# Fitting a minibinder to a SnoaL-like domain

The target, a SnoaL-like domain-containing protein, presents a site where aromatic and aliphatic side chains lie among charged groups, across strands, loops and a little helix. A binder has to cover the greasy parts without leaving polar groups cut off from both water and a partner.

Target sequence: MTYRTPPTYLGSGDPVRQRKDYYPPWLDNLADDVTLEAGVFNGTIHGAKDVRAILSYARTLYEFQDFIYIGKYGENGFVEDYAATVDGRPIANIAVVYKNEEGKTQHLVMNHRPLPMLQYFSRKLGEHFAGTEYAKYCVDPADADRD

Starting minibinder, 94 residues: SALKRLIEYMERLLSIMKSALKLLNPKSKSAKKLKKLIKELEKLIKEAKKMYAKIDKVSPKDLKKFTEKNAKKVFEIANKSAYVLHTYYLNGGN

The two are predicted to dock like this:
Amino acid sequence: MTYRTPPTYLGSGDPVRQRKDYYPPWLDNLADDVTLEAGVFNGTIHGAKDVRAILSYARTLYEFQDFIYIGKYGENGFVEDYAATVDGRPIANIAVVYKNEEGKTQHLVMNHRPLPMLQYFSRKLGEHFAGTEYAKYCVDPADADRD
Amino acid sequence: SALKRLIEYMERLLSIMKSALKLLNPKSKSAKKLKKLIKELEKLIKEAKKMYAKIDKVSPKDLKKFTEKNAKKVFEIANKSAYVLHTYYLNGGN
């Protein structure tokens, strides 16, 4: 895999696993009006309260995260590519973190792969947040099938 | 093997950060922050290398205890290095 090469490649594709209790600093430092878009969600998540609540749970689904690549993304952001497992099954995610002029996290984009694991992850989020105010962000498989 | 890969990852990050430091005004706020991150990462590398050097000296009798203790410490180093990584990119993108 040549797309993992320097200057921003951080290893041979299997760095030491970080534990799921790791809390990244970009999640601690959210703008009040932060936004999050991801393939696992139905629409944009708005506001620090909602983004923090959802990502605080979502990140516990990973048994570990192994960073494959990280680097600058434009003037105001960075991109990370990582591998993980959910219920022993492999998944990967590309996440872009955009910051504002104050250095706070302003916009997040996340896309998981492969498709079956994106769908599995999305279903686990929907199951957890069912009946809460956050259910509105979760994909409903029945609604997806209707159109 | 996992510890060796962690050391390689941290050394590559250190190289990236040191190269970035050369491009900054050494008296700037950004340079001071980056020097602090570099110092922390150098400490983590030293700790990991010390642990790596001890692996071959552990008797079979004590291996389970050593492995369990070192696994916990390796995870701590990995989490701290991830914090350095994320902080560097969160700060260095300015």

All structures here are predicted, and the binding outcomes are computed from them rather than measured. Each change is made to the binder, starting from the running best.

## A to E at position 78, H to M at position 86

Looking at these helix 3 changes, the predicted binding verdict is strongly unfavorable. Beforehand, binder A78 rests against target V16 and R17, while binder H86 hydrogen-bonds to target Y22 and E80 amid P25, W26, F67 and F78. The variant cannot be placed reliably. Methionine lacks histidine's polar groups and glutamate may crowd its neighbors, so either could be responsible.

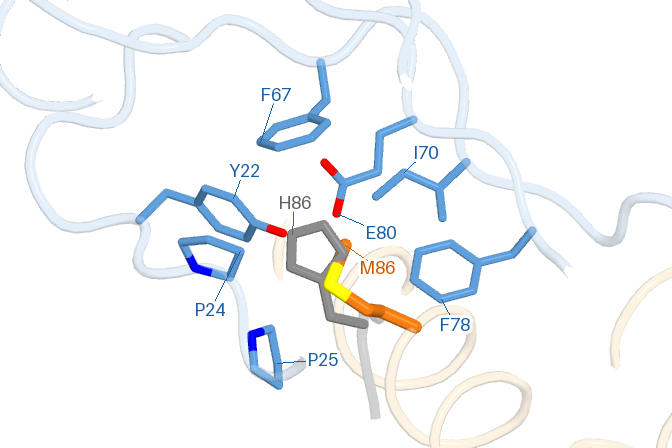
H to M at position 86, old side chain gray and new orange, with target residues including Y22, F67 and E80 in blue. These views use one predicted model apiece and draw its polar contacts as dashes; the description keeps to bonds found in a majority of the models.

## Y to T at position 89

This change is predicted to severely compromise affinity for the target. Binder Y89, on helix 3, lies across target strand residues I70, G71, K72 and F78. With threonine no dependable pose emerges, perhaps because it is too short to cover that surface.

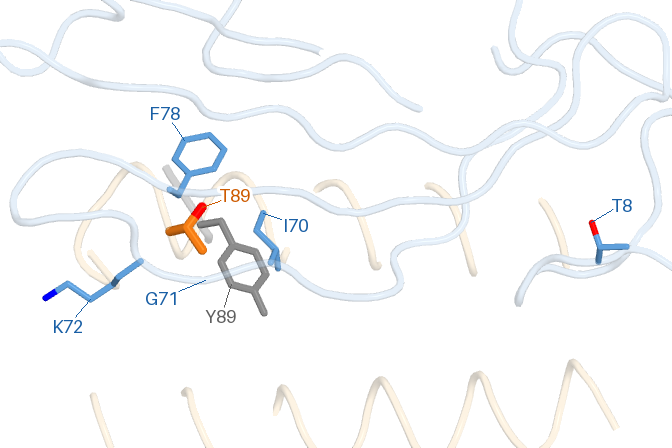
Y to T at position 89, beside target I70, G71, K72 and F78.

## I to R at position 16, K to R at position 69

In terms of predicted binding, this pair makes the binder superior to the running best. On helix 1, binder I16 only grazes target P7 and L10, and R16 has no lasting partner. Neither does position 69 on helix 3, before or after. The binder moves and its L90 gains target F78, but the contacts do not show which change helps. Both are carried forward.

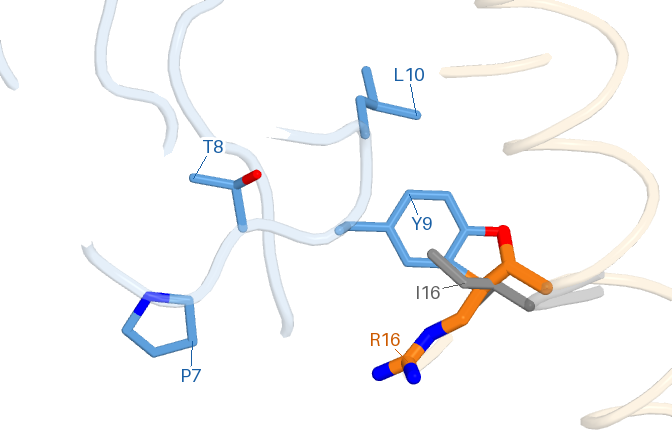
I to R at position 16, near target P7, T8, Y9 and L10.

## L to I at position 85, L to R at position 90

Consider these helix 3 changes. Relative to the running best, modelled affinity is sharply lowered. Binder L85 had touched target F67 and I70, and binder L90 target P25, W26 and F78; now the placement is uncertain. A charge may suit this nonpolar patch poorly, though isoleucine's branching could also matter.

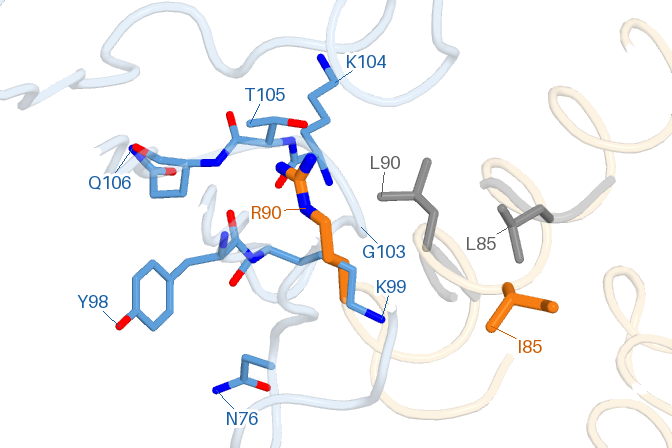
L to R at position 90 and L to I at position 85, overlaid on the earlier pose near target Y98, K99 and G103.

## L to R at position 23

Following this helix 1 change, the binder is expected to bind the target more weakly. Neither side chain consistently reaches the target, so the contacts leave the loss unexplained.

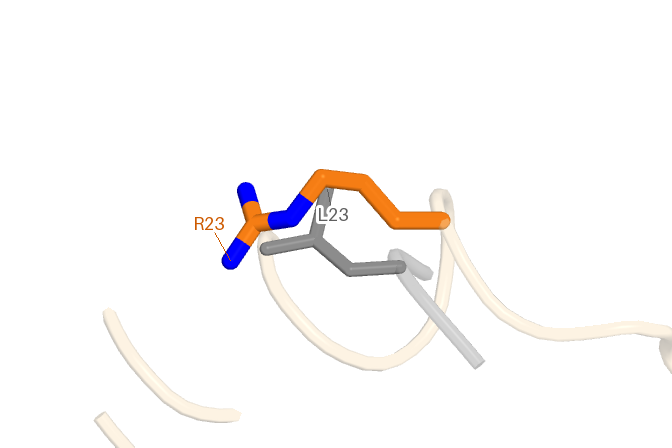
L to R at position 23, with no target residue near enough to draw.

## S to R at position 81

Looking at this helix 3 change, the computed binding verdict is very unfavorable. Binder S81 has no regular target partner, and the variant finds no convincing pose. The design as it stands may have trouble accommodating a long cation here, though the contacts cannot establish that.

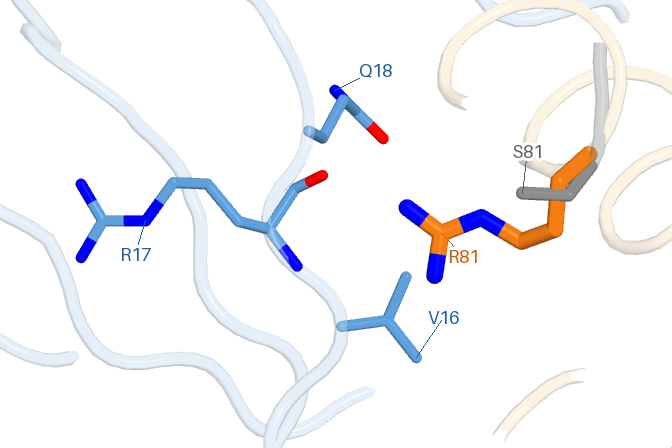
S to R at position 81, overlaid on the earlier pose near target V16, R17 and Q18.

## R to M at position 12

This helix 1 change compromises predicted affinity. Binder R12 brushes target Y9, whereas methionine keeps no contact. As the pose adjusts, binder Y9 reaches target P6, and the backbone of binder Y83 loses its hydrogen bond to target Y22. The cost may therefore arise away from the change itself.

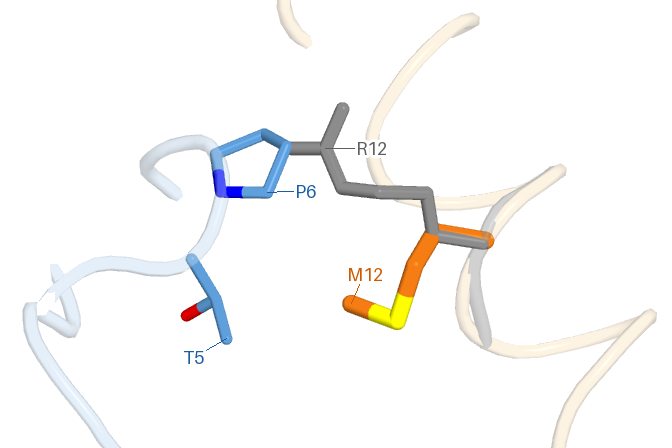
R to M at position 12 near target T5 and P6, with the old binder overlaid on the new pose.

## Y to K at position 9

In terms of modelled binding, this change makes the binder far inferior to the running best. Binder Y9, on helix 1, leans on target L10, and with lysine the complex is poorly defined. A flexible, charged chain is probably a poor substitute for the ring's broad face.

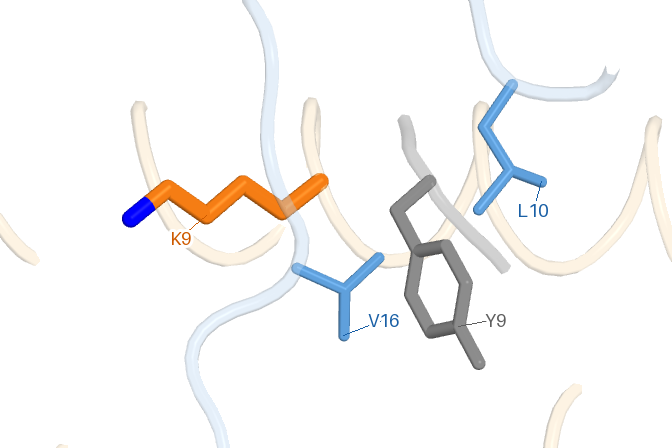
Y to K at position 9, overlaid on the earlier pose near target L10 and V16.

## Y to N at position 83, Y to M at position 89

Consider replacing both helix 3 tyrosines. Predicted affinity is greatly lowered. Binder Y83 had touched target P25, while binder Y89 had covered target I70, G71 and F78 and hydrogen-bonded to the I70 backbone. No trustworthy pose remains. Like the threonine variant, this suggests position 89 needs its ring, although N83 may share the blame.

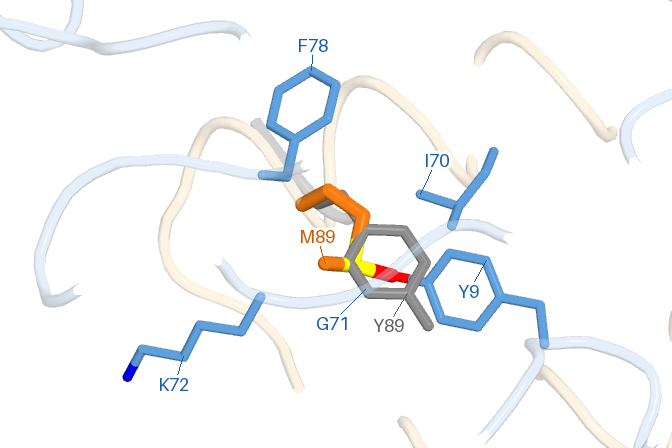
Y to M at position 89, beside target I70, G71, K72 and F78.

## R to A at position 16, L to V at position 90

Following these changes, the binder is predicted to bind much more weakly. Binder R16 has no stable contact to lose, whereas binder L90 sits against target P25, W26 and F78. Valine is shorter and less suited to a helix, a plausible cause, but the variant's position is unresolved and the changes are not separated.

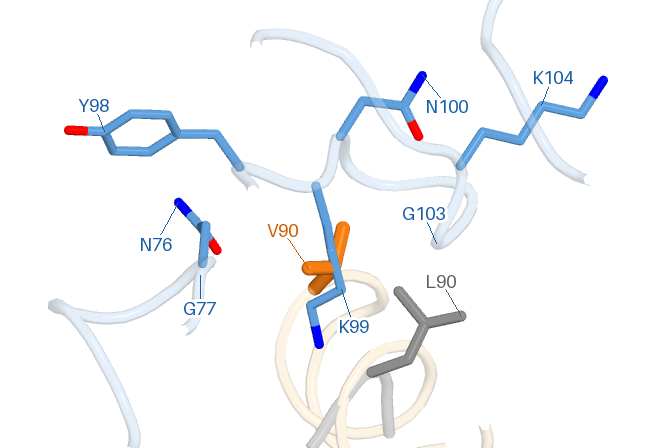
L to V at position 90, overlaid on the earlier pose near target N76, Y98 and K99.

## F to L at position 75

Looking at this helix 3 change, the predicted verdict on binding is heavily unfavorable. Binder F75 only skims target R19, yet the leucine variant has no reliable placement. So light a contact does not explain the loss; the ring might support the binder's own fold.

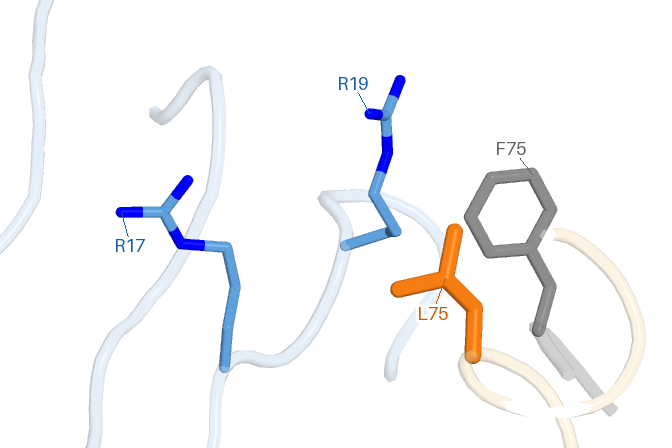
F to L at position 75, near target R17 and R19.

## E to D at position 68

This helix 3 change greatly boosts computed affinity and is carried forward. Binder E68 has no persistent contact, and D68 merely grazes target Y9, but the binder settles differently. Its Y9 now touches and hydrogen-bonds to target D66, and its R16 forms a salt bridge with that same carboxylate. Binder Y89 gives up its hydrogen bond to the target I70 backbone. The gain plausibly comes from engaging target D66, though why a shorter acid prompts the move is unclear.

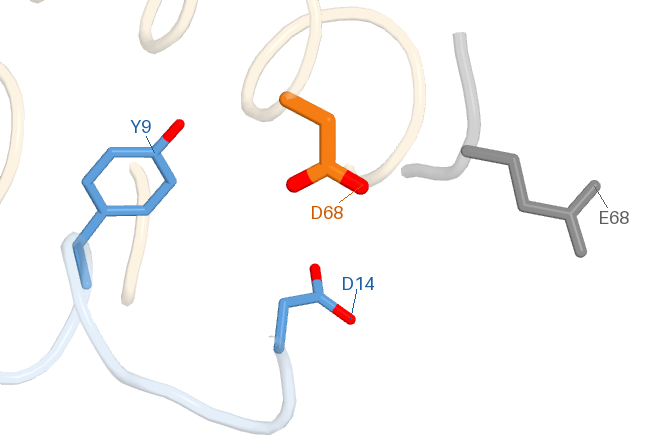
E to D at position 68 near target Y9 and D14, with the old binder overlaid on the new pose.

## N to T at position 70, S to R at position 81

In terms of expected binding, these helix 3 changes make the binder superior to the running best, and both are kept. Position 70 holds no lasting contact either way. Unlike serine, binder R81 hydrogen-bonds to the backbone of target F67 and I68, while binder F75 loses target R19. Arginine is a good donor for strand carbonyls, yet it fared badly here earlier. The altered pose may now bring the strand within reach, or binder T70 may contribute.

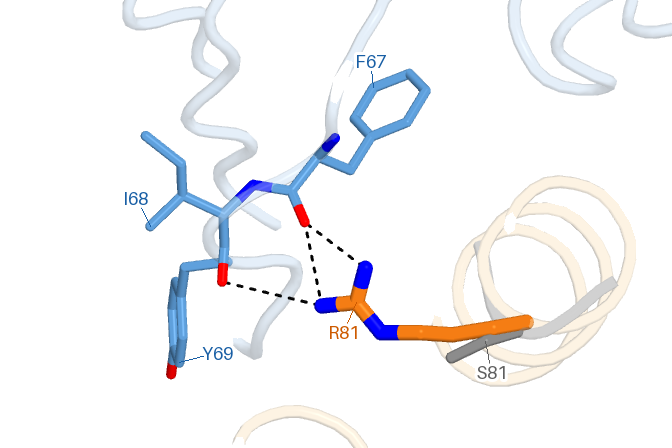
S to R at position 81, beside target F67, I68 and Y69.

## R to L at position 16, L to A at position 85

Consider this pair. Relative to the running best, predicted affinity is lowered. Binder L16 still meets target I68 but cannot keep arginine's salt bridge to D66, and binder A85 still meets target I70 with less nonpolar surface. Binder T67 gains target Y9, while binder R81 loses its bond to the target I68 backbone. Lost polar pairing and thinner packing are both plausible causes.

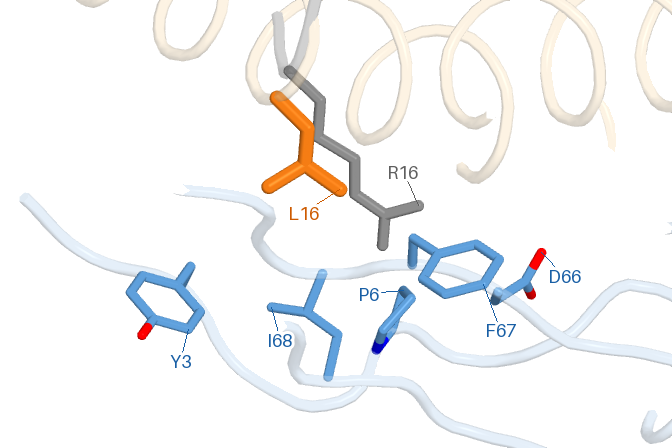
R to L at position 16, near target D66, F67 and I68.

## R to I at position 5

Following this helix 1 change, the binder is predicted to bind about as strongly as before. Binder R5 touches target Y9 and forms a salt bridge with D14; isoleucine touches target L10 instead. Binder F75 trades target Y9 for P15. New nonpolar contact may offset the lost charge pair. The running best retains R5.

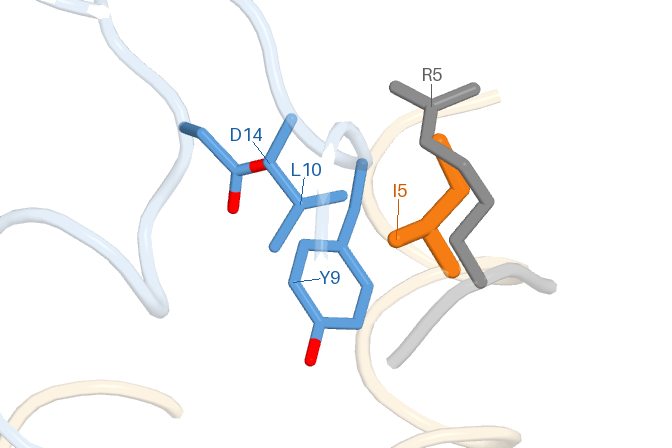
R to I at position 5, near target Y9, L10 and D14.

## Y to R at position 9, F to Q at position 75

Looking at these changes, the modelled binding verdict is unfavorable. Binder Y9 had contacted target Y9 and hydrogen-bonded to D66, whereas arginine only brushes target D14. Binder F75 had lain against target Y9, L10 and R17, whereas glutamine meets target V16. Both rings seem to fit better than their polar replacements, though their shares are unknown.

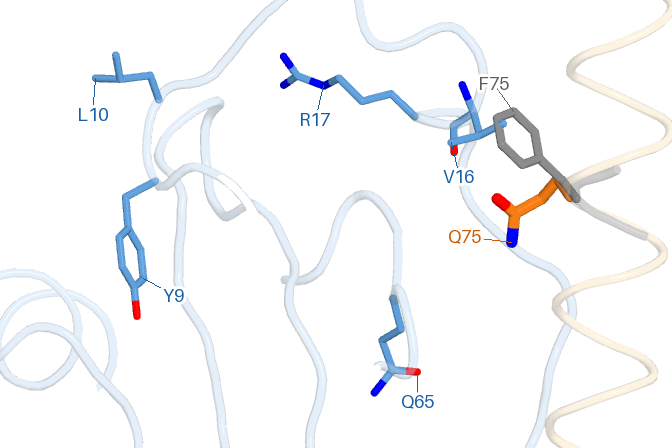
F to Q at position 75, near target Y9, L10, V16 and R17.

## The overall best and what this target wants

The overall best carries I to R at position 16, E to D at position 68, K to R at position 69, N to T at position 70 and S to R at position 81. It is predicted to bind far better than the start, through a confidently modelled interface.

Final sequence: SALKRLIEYMERLLSRMKSALKLLNPKSKSAKKLKKLIKELEKLIKEAKKMYAKIDKVSPKDLKKFTDRTAKKVFEIANKRAYVLHTYYLNGGN

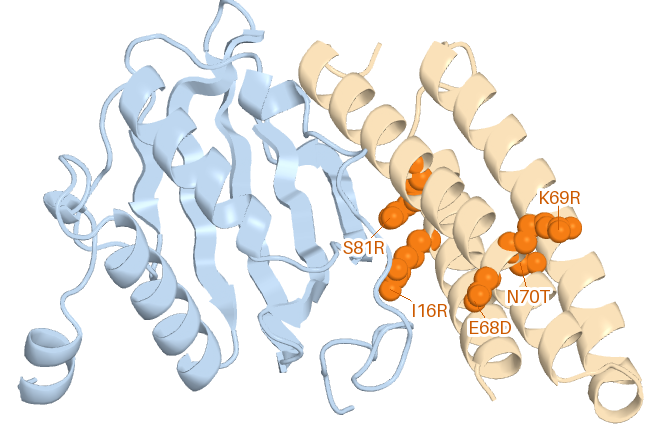
The whole final complex, target pale blue and binder pale orange, with side chains that differ from the start as orange spheres.

The predictions favor a helix 3 that covers the target's nonpolar patch with substantial side chains: binder Y89 over target I70 to K72, and binder L90 against target P25, W26 and F78. Binder H86 combines packing with hydrogen bonds to target Y22 and E80, supported by binder A82, Y83 and L85. Of these, only Y89 is tested alone.

Around that patch, they favor aromatic rings at binder positions 9 and 75, and donors matched to the target's acceptors: binder Y9 and R16 for target D66, and binder R81 for the strand backbone, apparently only in a suitable pose. Aspartate is preferred to glutamate at binder position 68, probably indirectly, while position 5 accepts arginine or isoleucine.

The predictions argue against replacing the interface rings, against shrinking or charging the side chains on the nonpolar patch, and against assuming that a binder residue without target contacts, such as L23, is free to change.